# Side-chain replacements in a minibinder against an ADP-ribosylglycohydrolase family protein

The target is a bacterial ADP-ribosylglycohydrolase family protein, or possibly one domain of it.

Target sequence: MRSNAQAKRSQVCCALYCLWARGLLNAQSLDVAWQHAVNTLRAYYGESSDYSAELEFYIRPDDKPIGQGSGYVVDSMRSARMVLQRETSYETVIKAAIALGHDTDTTACIAGGIAGIYYGLDAIPISWMQALRGKEMVEPLINQLL

Starting binder sequence: SKEKEFLEELIEIAKELKEAVKEFYKRALEKSDDPEERRAVRRFAAGIIRFLSQLESSLEEMLEES

Modelled complex:
Amino acid sequence: MRSNAQAKRSQVCCALYCLWARGLLNAQSLDVAWQHAVNTLRAYYGESSDYSAELEFYIRPDDKPIGQGSGYVVDSMRSARMVLQRETSYETVIKAAIALGHDTDTTACIAGGIAGIYYGLDAIPISWMQALRGKEMVEPLINQLL
Amino acid sequence: SKEKEFLEELIEIAKELKEAVKEFYKRALEKSDDPEERRAVRRFAAGIIRFLSQLESSLEEMLEES
């Protein structure tokens, strides 16, 4: 059973995830990308909408990200952010996310998608990243980001 | 409408994310020789792609209702 409030909460979580990942695709740090995603939604939803209420009272994106690895979407987002902040490599993020739940856990999928983007950029040499702006010849690794 | 335009932008981002994730995990598999690690990475890649496809479908459903 899904209430109207649950549908709106899900939409806000979807929007946060997309905007967060887009910031990472644009080479922002994890925290900068998150803050930009939150600020975009705050500007878009305004102060009095039901979507603003979901963002500010249920999702609470400014809280320290602590989660239990449950199947609840807000907890899964918090859990993913928690392991991403604690760990410093693709492998350790994935292992930590698995340790919180099962192999098909939503947390592991969220964390794995973000870690793939974030640590994939770290694998690219810094000189290549500086040359990446504008027209782009990168075919083998992140060439499909464009 | 503004809502329709926003949802269309999110859908485009979701499609872009799916392509980026596919390419990243293709590269991760190429870097690993350990069969157990490769199997785990493949399972997570499939799960992540399914998650992103569900995300895209949810956004498309919201667009239809807007």

All structures and outcomes here are computational predictions, and none has been checked by experiment.

## 1. R43Y

The R43Y mutant, altered in the binder's second helix, is predicted to bind worse than its parent, the starting design. Binder Arg43 has no consistent partner, and the tyrosine only grazes target Asp105. The binder also shifts, separating its Phe24 and Tyr25 from target Tyr90 and its Leu52 from target Tyr17. Those losses probably outweigh so faint a gain.

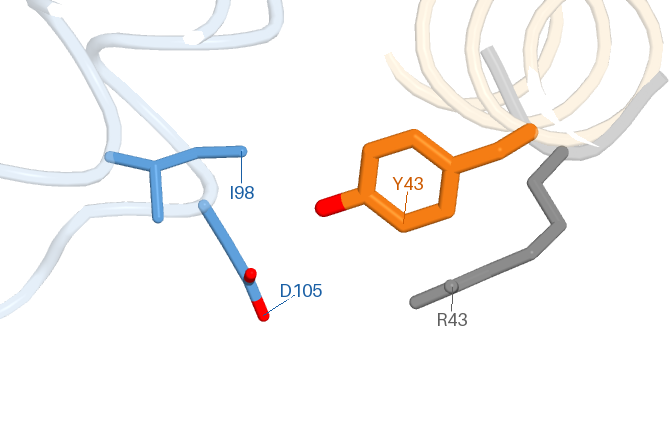
R43Y near target Ile98 and Asp105, with the parent overlaid on the new pose; the old side chain is gray, the new one orange and target residues blue. Dashes in these pictures mark polar contacts in a single prediction; a bond that most other predictions lack is treated as absent in the text.

## 2. E3K

E3K reverses a charge near the start of the first helix and leaves predicted binding about the same. Glutamate and lysine alike merely brush target Tyr44 and Tyr51, which suggests that charge matters little here. Contacts appear between the second helix and target Leu141 and Ile142, but without clear benefit, so the parent stays.

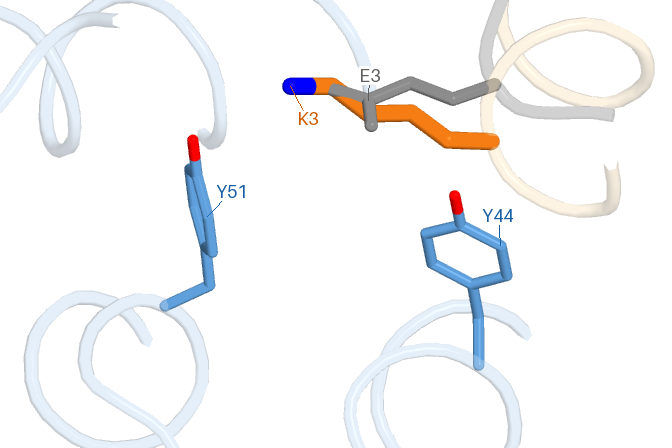
E3K beside target Tyr44 and Tyr51.

## 3. E16Y

With E16Y in the first helix, the design is predicted to bind worse. Binder Glu16 rests against target Leu25, and the tyrosine reaches target Val138 and Ile142 as well. However, the pose changes: binder Phe6 leaves target Ala15, and binder Leu52 leaves target Tyr17. The ring's extra hydrophobic contact seems to come at the expense of packing elsewhere.

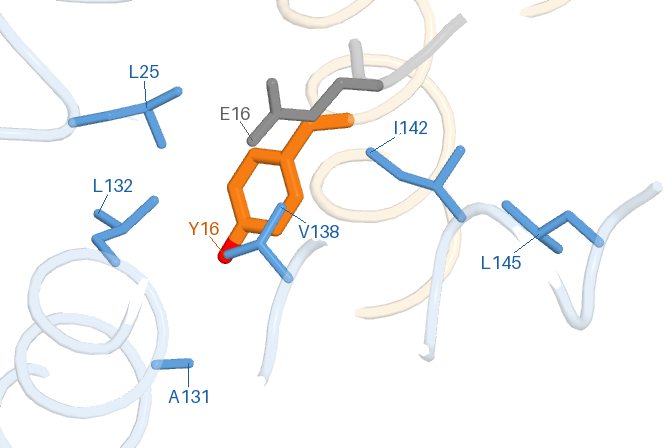
E16Y among target residues including Leu25, Val138 and Ile142.

## 4. I13N and F44Y

This mutant combines I13N and F44Y, one in each helix, and is predicted to bind far worse. In the parent, binder Ile13 lies against target Cys18 and Arg22, and binder Phe44 against target Ile94. The mutant cannot be placed reliably, so its contacts are unknown. Both replacements add polar groups, which are costly to bury without partners, and either could be responsible.

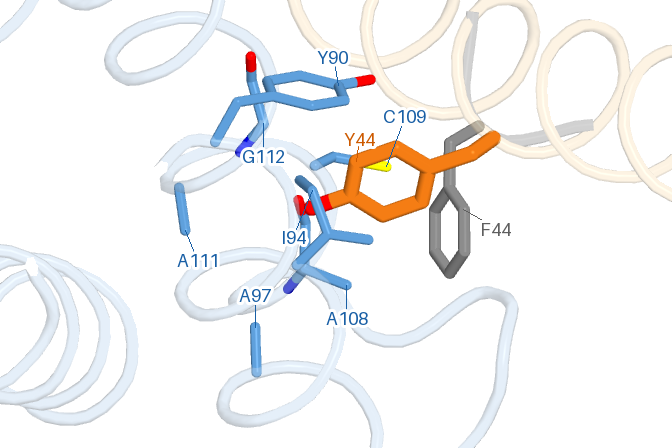
F44Y overlaid on the parent's pose, near target Tyr90, Ile94 and Ala108.

## 5. V41Y

V41Y, in the second helix, is also predicted to bind far worse. Binder Val41 makes no lasting target contact in the parent, and the mutant has no dependable pose, so contacts do not explain the result. A large ring may simply not fit where valine does.

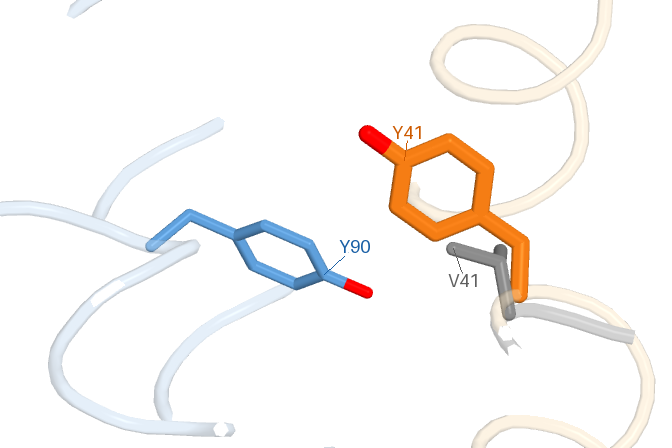
V41Y overlaid on the parent's pose, beside target Tyr90.

## 6. R27I

The first-helix replacement R27I gives a design predicted to bind far worse. It exchanges a long, charged side chain for a branched hydrophobic one. Binder Arg27 has no stable target partner at this stage, and the mutant's placement is uncertain, leaving the cause unclear. The starting design remains the parent.

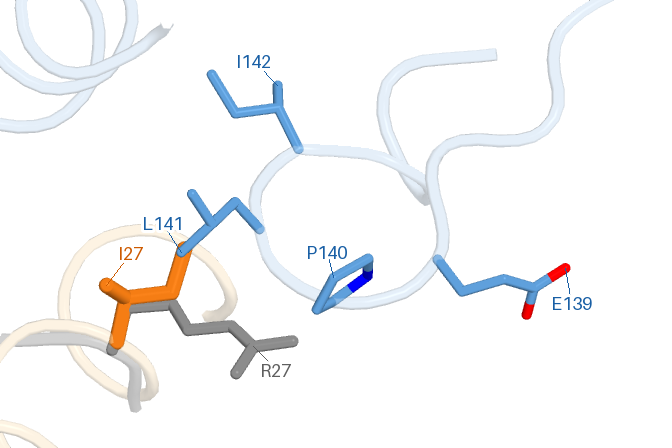
R27I overlaid on the parent's pose, with target Glu139, Pro140, Leu141 and Ile142.

## 7. K22I and I48V

Carrying both K22I and I48V, this mutant is predicted to bind far better and becomes the parent. Binder position 22, in the first helix, has no regular target contact as lysine or isoleucine. In the second helix, the shorter Val48 keeps target Cys109 but lets go of Gly112.

Elsewhere, binder Val21, Ser32 and Glu37 now meet target Gly113, Met129 and Arg133, respectively, while binder Leu52 leaves target Tyr17. A smaller residue at 48 may let the helices settle more comfortably, but neither replacement is tried alone, so the credit belongs to the pair.

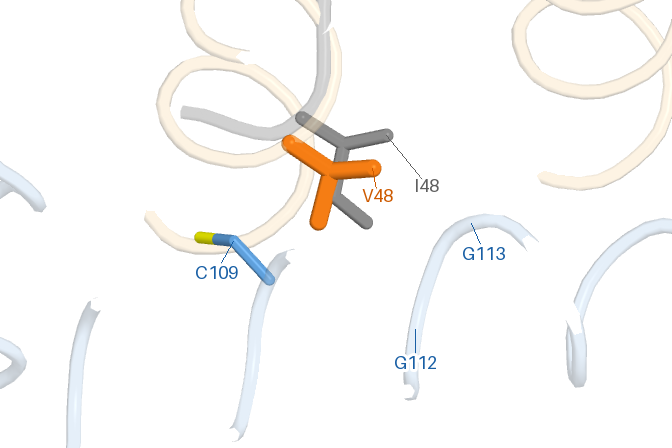
I48V near target Cys109, Gly112 and Gly113, with the previous binder overlaid on the new pose.

## 8. F6I

F6I, early in the first helix, is predicted to bind far worse than the new parent. Binder Phe6 spans target Ala15, Leu41 and Tyr44, whereas isoleucine retains only Tyr44. Binder Lys2 also loses its hydrogen bond to that tyrosine, and packing on target Leu25 and Tyr90 is reduced. Hydrophobicity alone appears insufficient without the ring's reach.

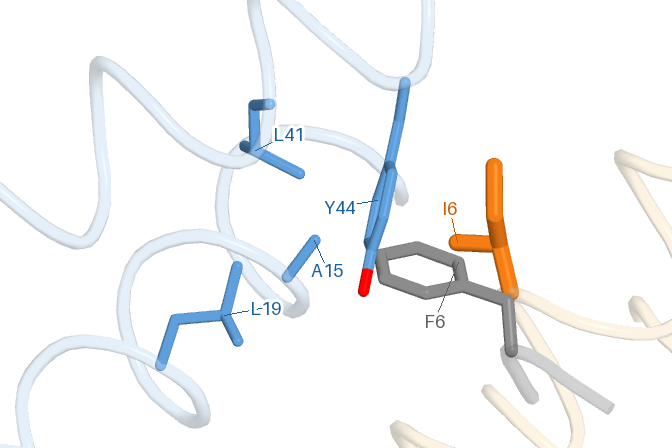
F6I with target Ala15, Leu19, Leu41 and Tyr44.

## 9. K2R

Predicted binding is essentially unchanged by K2R, at the binder's N-terminal end. Binder Lys2 makes a backbone hydrogen bond to target Tyr44; arginine bonds to that tyrosine's backbone and also leans against the residue. The two long, positive side chains seem interchangeable here, and lysine stays.

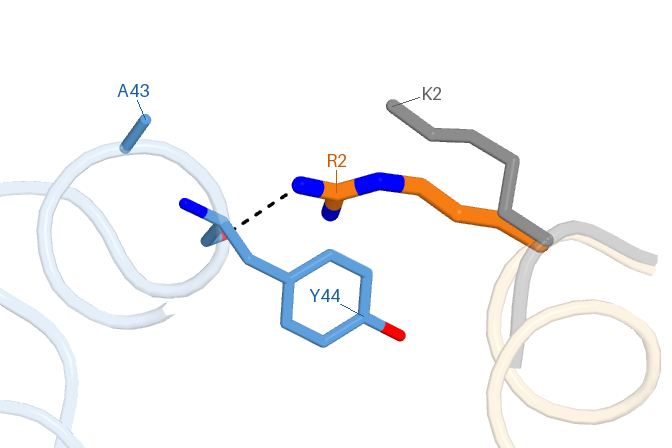
K2R near target Ala43 and Tyr44, with the parent overlaid on the new pose.

## 10. V21L

The V21L mutant is predicted to bind about as well as the parent and is not kept. From the first helix, binder Val21 touches target Gly113, and leucine extends to Gly116 and Ile117 too. Meanwhile, binder Glu16 loses target Leu25. The gain and loss may cancel, or added hydrophobic bulk may count for little here.

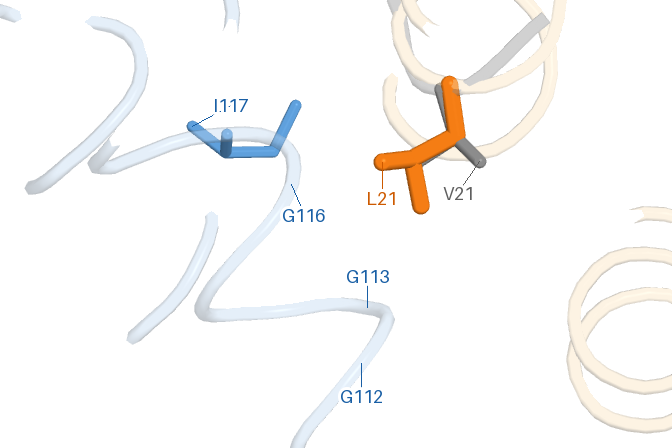
V21L facing target Gly112, Gly113, Gly116 and Ile117.

## 11. L17A

Trimmed by L17A in the middle of the first helix, the design is predicted to bind better and becomes the parent. Binder Leu17 presses against target Tyr17, Ala21 and Ile117, while alanine only skims target Ala21, Leu25 and Ile117.

The binder repositions, bringing its Leu10, Phe24 and Val48 onto target Cys18, Tyr119 and Gly112, respectively. Some contacts disappear, including binder Lys2's hydrogen bond and binder Phe24's packing on target Ile124. Leucine may have been propping the helix away from a better overall fit.

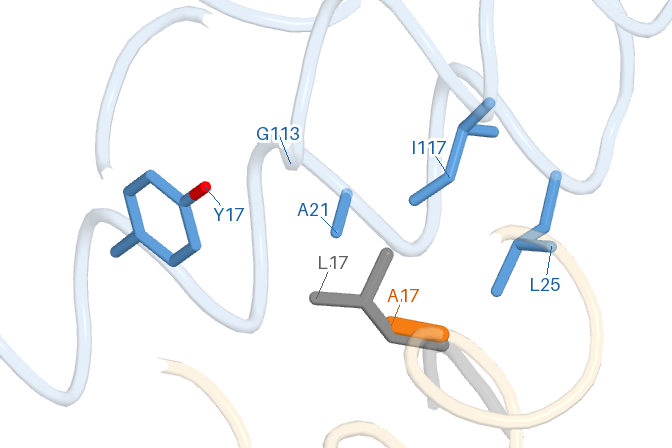
L17A among target residues including Tyr17, Ala21, Leu25 and Ile117.

## 12. K2R

Made in the parent that now carries L17A, K2R again has no clear effect on predicted binding. Binder Lys2 already rests on target Tyr44. Arginine preserves that contact and adds a hydrogen bond to the tyrosine's backbone as the pose shifts. At a helix end, competition from water may make such a bond worth little, and the parent is retained.

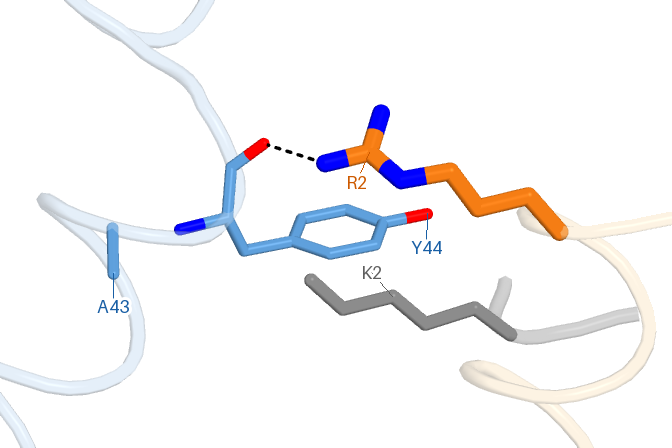
K2R beside target Ala43 and Tyr44.

## 13. F6H and L59E

Together, F6H and L59E yield a mutant predicted to bind far worse. Binder His6 stays against target Tyr44 and hydrogen-bonds to its backbone, but lacks phenylalanine's contact with target Leu41. In the second helix, Glu59 gives up leucine's light touch on target Cys14 and Cys18.

As the binder moves, its Glu9 trades a salt bridge with target Arg22 for a hydrogen bond to target Tyr44, and its Leu10 swings from target Cys18 to Leu41 and Tyr44. Added polarity may suit these largely nonpolar surfaces poorly, though the two effects cannot be separated.

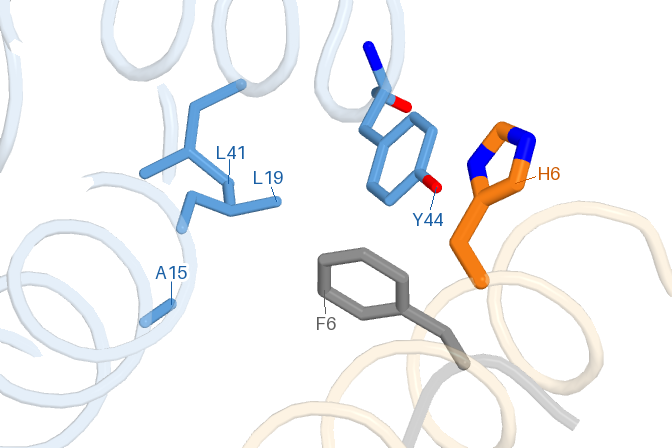
F6H with target Ala15, Leu19, Leu41 and Tyr44.

## 14. V21N

V21N is predicted to bind better and is carried forward. In an adjusted pose, binder Asn21 keeps valine's contact with target Gly113 and adds a hydrogen bond to its backbone. Glycine has no side chain, leaving its backbone accessible to a small amide. Since leucine brought no gain here in an earlier parent, the benefit plausibly comes from this polar match rather than from size.

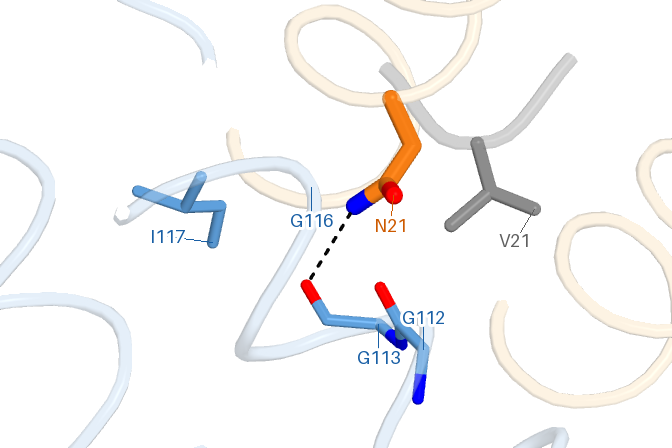
V21N facing target Gly112, Gly113, Gly116 and Ile117.

## 15. G47W and V48W

With G47W and V48W side by side in the second helix, the design is predicted to bind far worse. Binder Gly47 scarcely meets target Cys109, whereas Trp47 covers target Asp105, Ala108 and Cys109. Binder Trp48 adds target Ile94 to valine's partners, Cys109 and Gly112. Yet the binder is displaced, and its Phe44 loses target Ala108. Crowding by either or both rings is a likely cause.

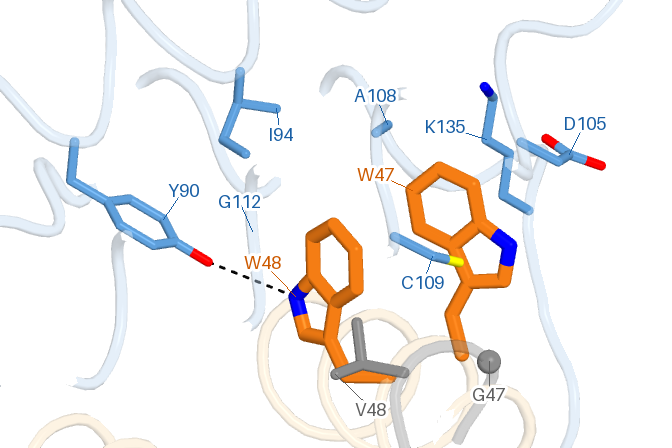
G47W and V48W among target residues including Ile94, Asp105, Ala108, Cys109 and Gly112.

## 16. A40G

A40G makes little difference to predicted binding, so the parent stands. Binder Ala40, in the second helix, only just reaches target Met129, and glycine has no persistent contact. The methyl group apparently contributes little to the interface.

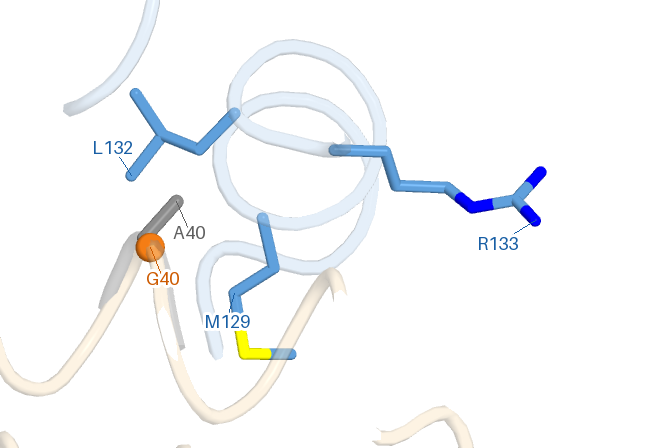
A40G near target Met129, Leu132 and Arg133.

## 17. V48Y and M62T

The second-helix pair V48Y and M62T is predicted to bind far worse. Binder Tyr48 hydrogen-bonds to target Tyr17 and keeps target Cys109, exchanging Gly112 for Gly113. Binder Met62 lies against target Gln11 and Cys14, but the shorter threonine hardly reaches Gln11.

Although binder Leu52 gains target Tyr17, binder Phe51 loses it, and binder Leu10 and Leu55 both leave target Cys18. The new hydrogen bond seems unable to repay this disrupted packing, which could stem from either replacement.

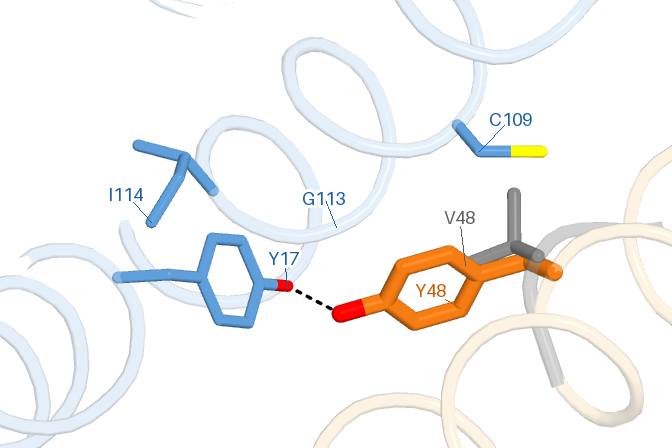
V48Y near target Tyr17, Cys109, Gly113 and Ile114, with the parent overlaid on the new pose.

## 18. R50I and L59Y

Combining R50I and L59Y in the second helix gives a mutant predicted to bind worse. Binder Arg50 lies along target Leu141, while isoleucine merely grazes target Leu145. Binder Tyr59 engages more than leucine did, packing against target Cys14 and hydrogen-bonding to the backbone of target Ala15. However, binder Leu10 and Leu55 again lose target Cys18. The loss at Leu141, at Cys18 or at both may account for the decline.

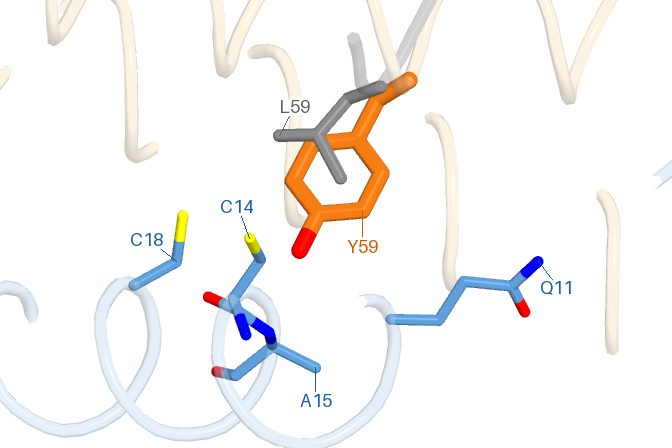
L59Y beside target Gln11, Cys14, Ala15 and Cys18.

## The final design and what this target wants

The best design is mutant 14, which carries L17A, V21N, K22I and I48V. It is predicted to bind far better than the starting design, with a confidently modelled interface.

Final binder sequence: SKEKEFLEELIEIAKEAKEANIEFYKRALEKSDDPEERRAVRRFAAGVIRFLSQLESSLEEMLEES

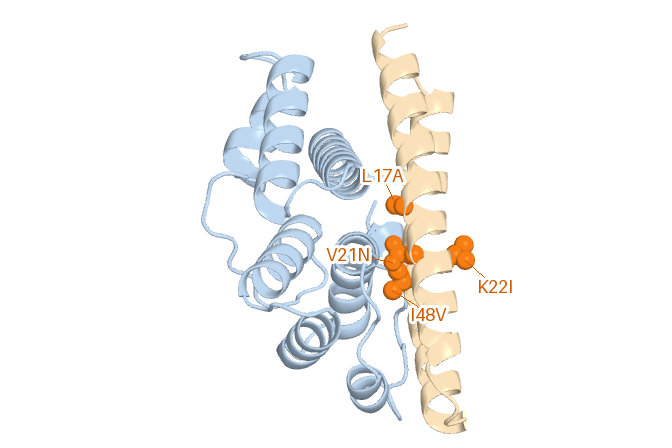
The final complex, with the target pale blue, the binder pale orange and side chains that differ from the start as orange spheres.

The predictions favor a mostly hydrophobic face spanning both binder helices. On the first, Phe6 meets target Leu19, Leu41 and Tyr44; Leu10 and Ile13 cover target Cys18; and Phe24 and Tyr25 engage target Tyr90. On the second, Phe44 sits by target Ile94, Arg50 lies on target Leu141, Phe51 and Leu55 share target Tyr17, and Met62 reaches target Gln11 and Cys14. Among these, only Phe6 is tested alone, and its ring is strongly preferred to isoleucine.

Opposite the target's glycine-rich stretch from Cys109 to Ile117, the predictions favor compact binder residues: alanine at 17, a backbone-bonding asparagine at 21 and valine at 48, the last supported only together with Ile22. The replacements tried at binder positions 2, 3 and 40 make little difference.

The predictions disfavor tyrosine at binder positions 16, 41 and 43 and isoleucine at 27. Paired replacements also warn, less specifically, against large rings at 47, 48 and 59 and added polarity at 6, 13, 44, 59 and 62. Above all, they discourage gaining a local contact at the cost of packing along the rest of the helices.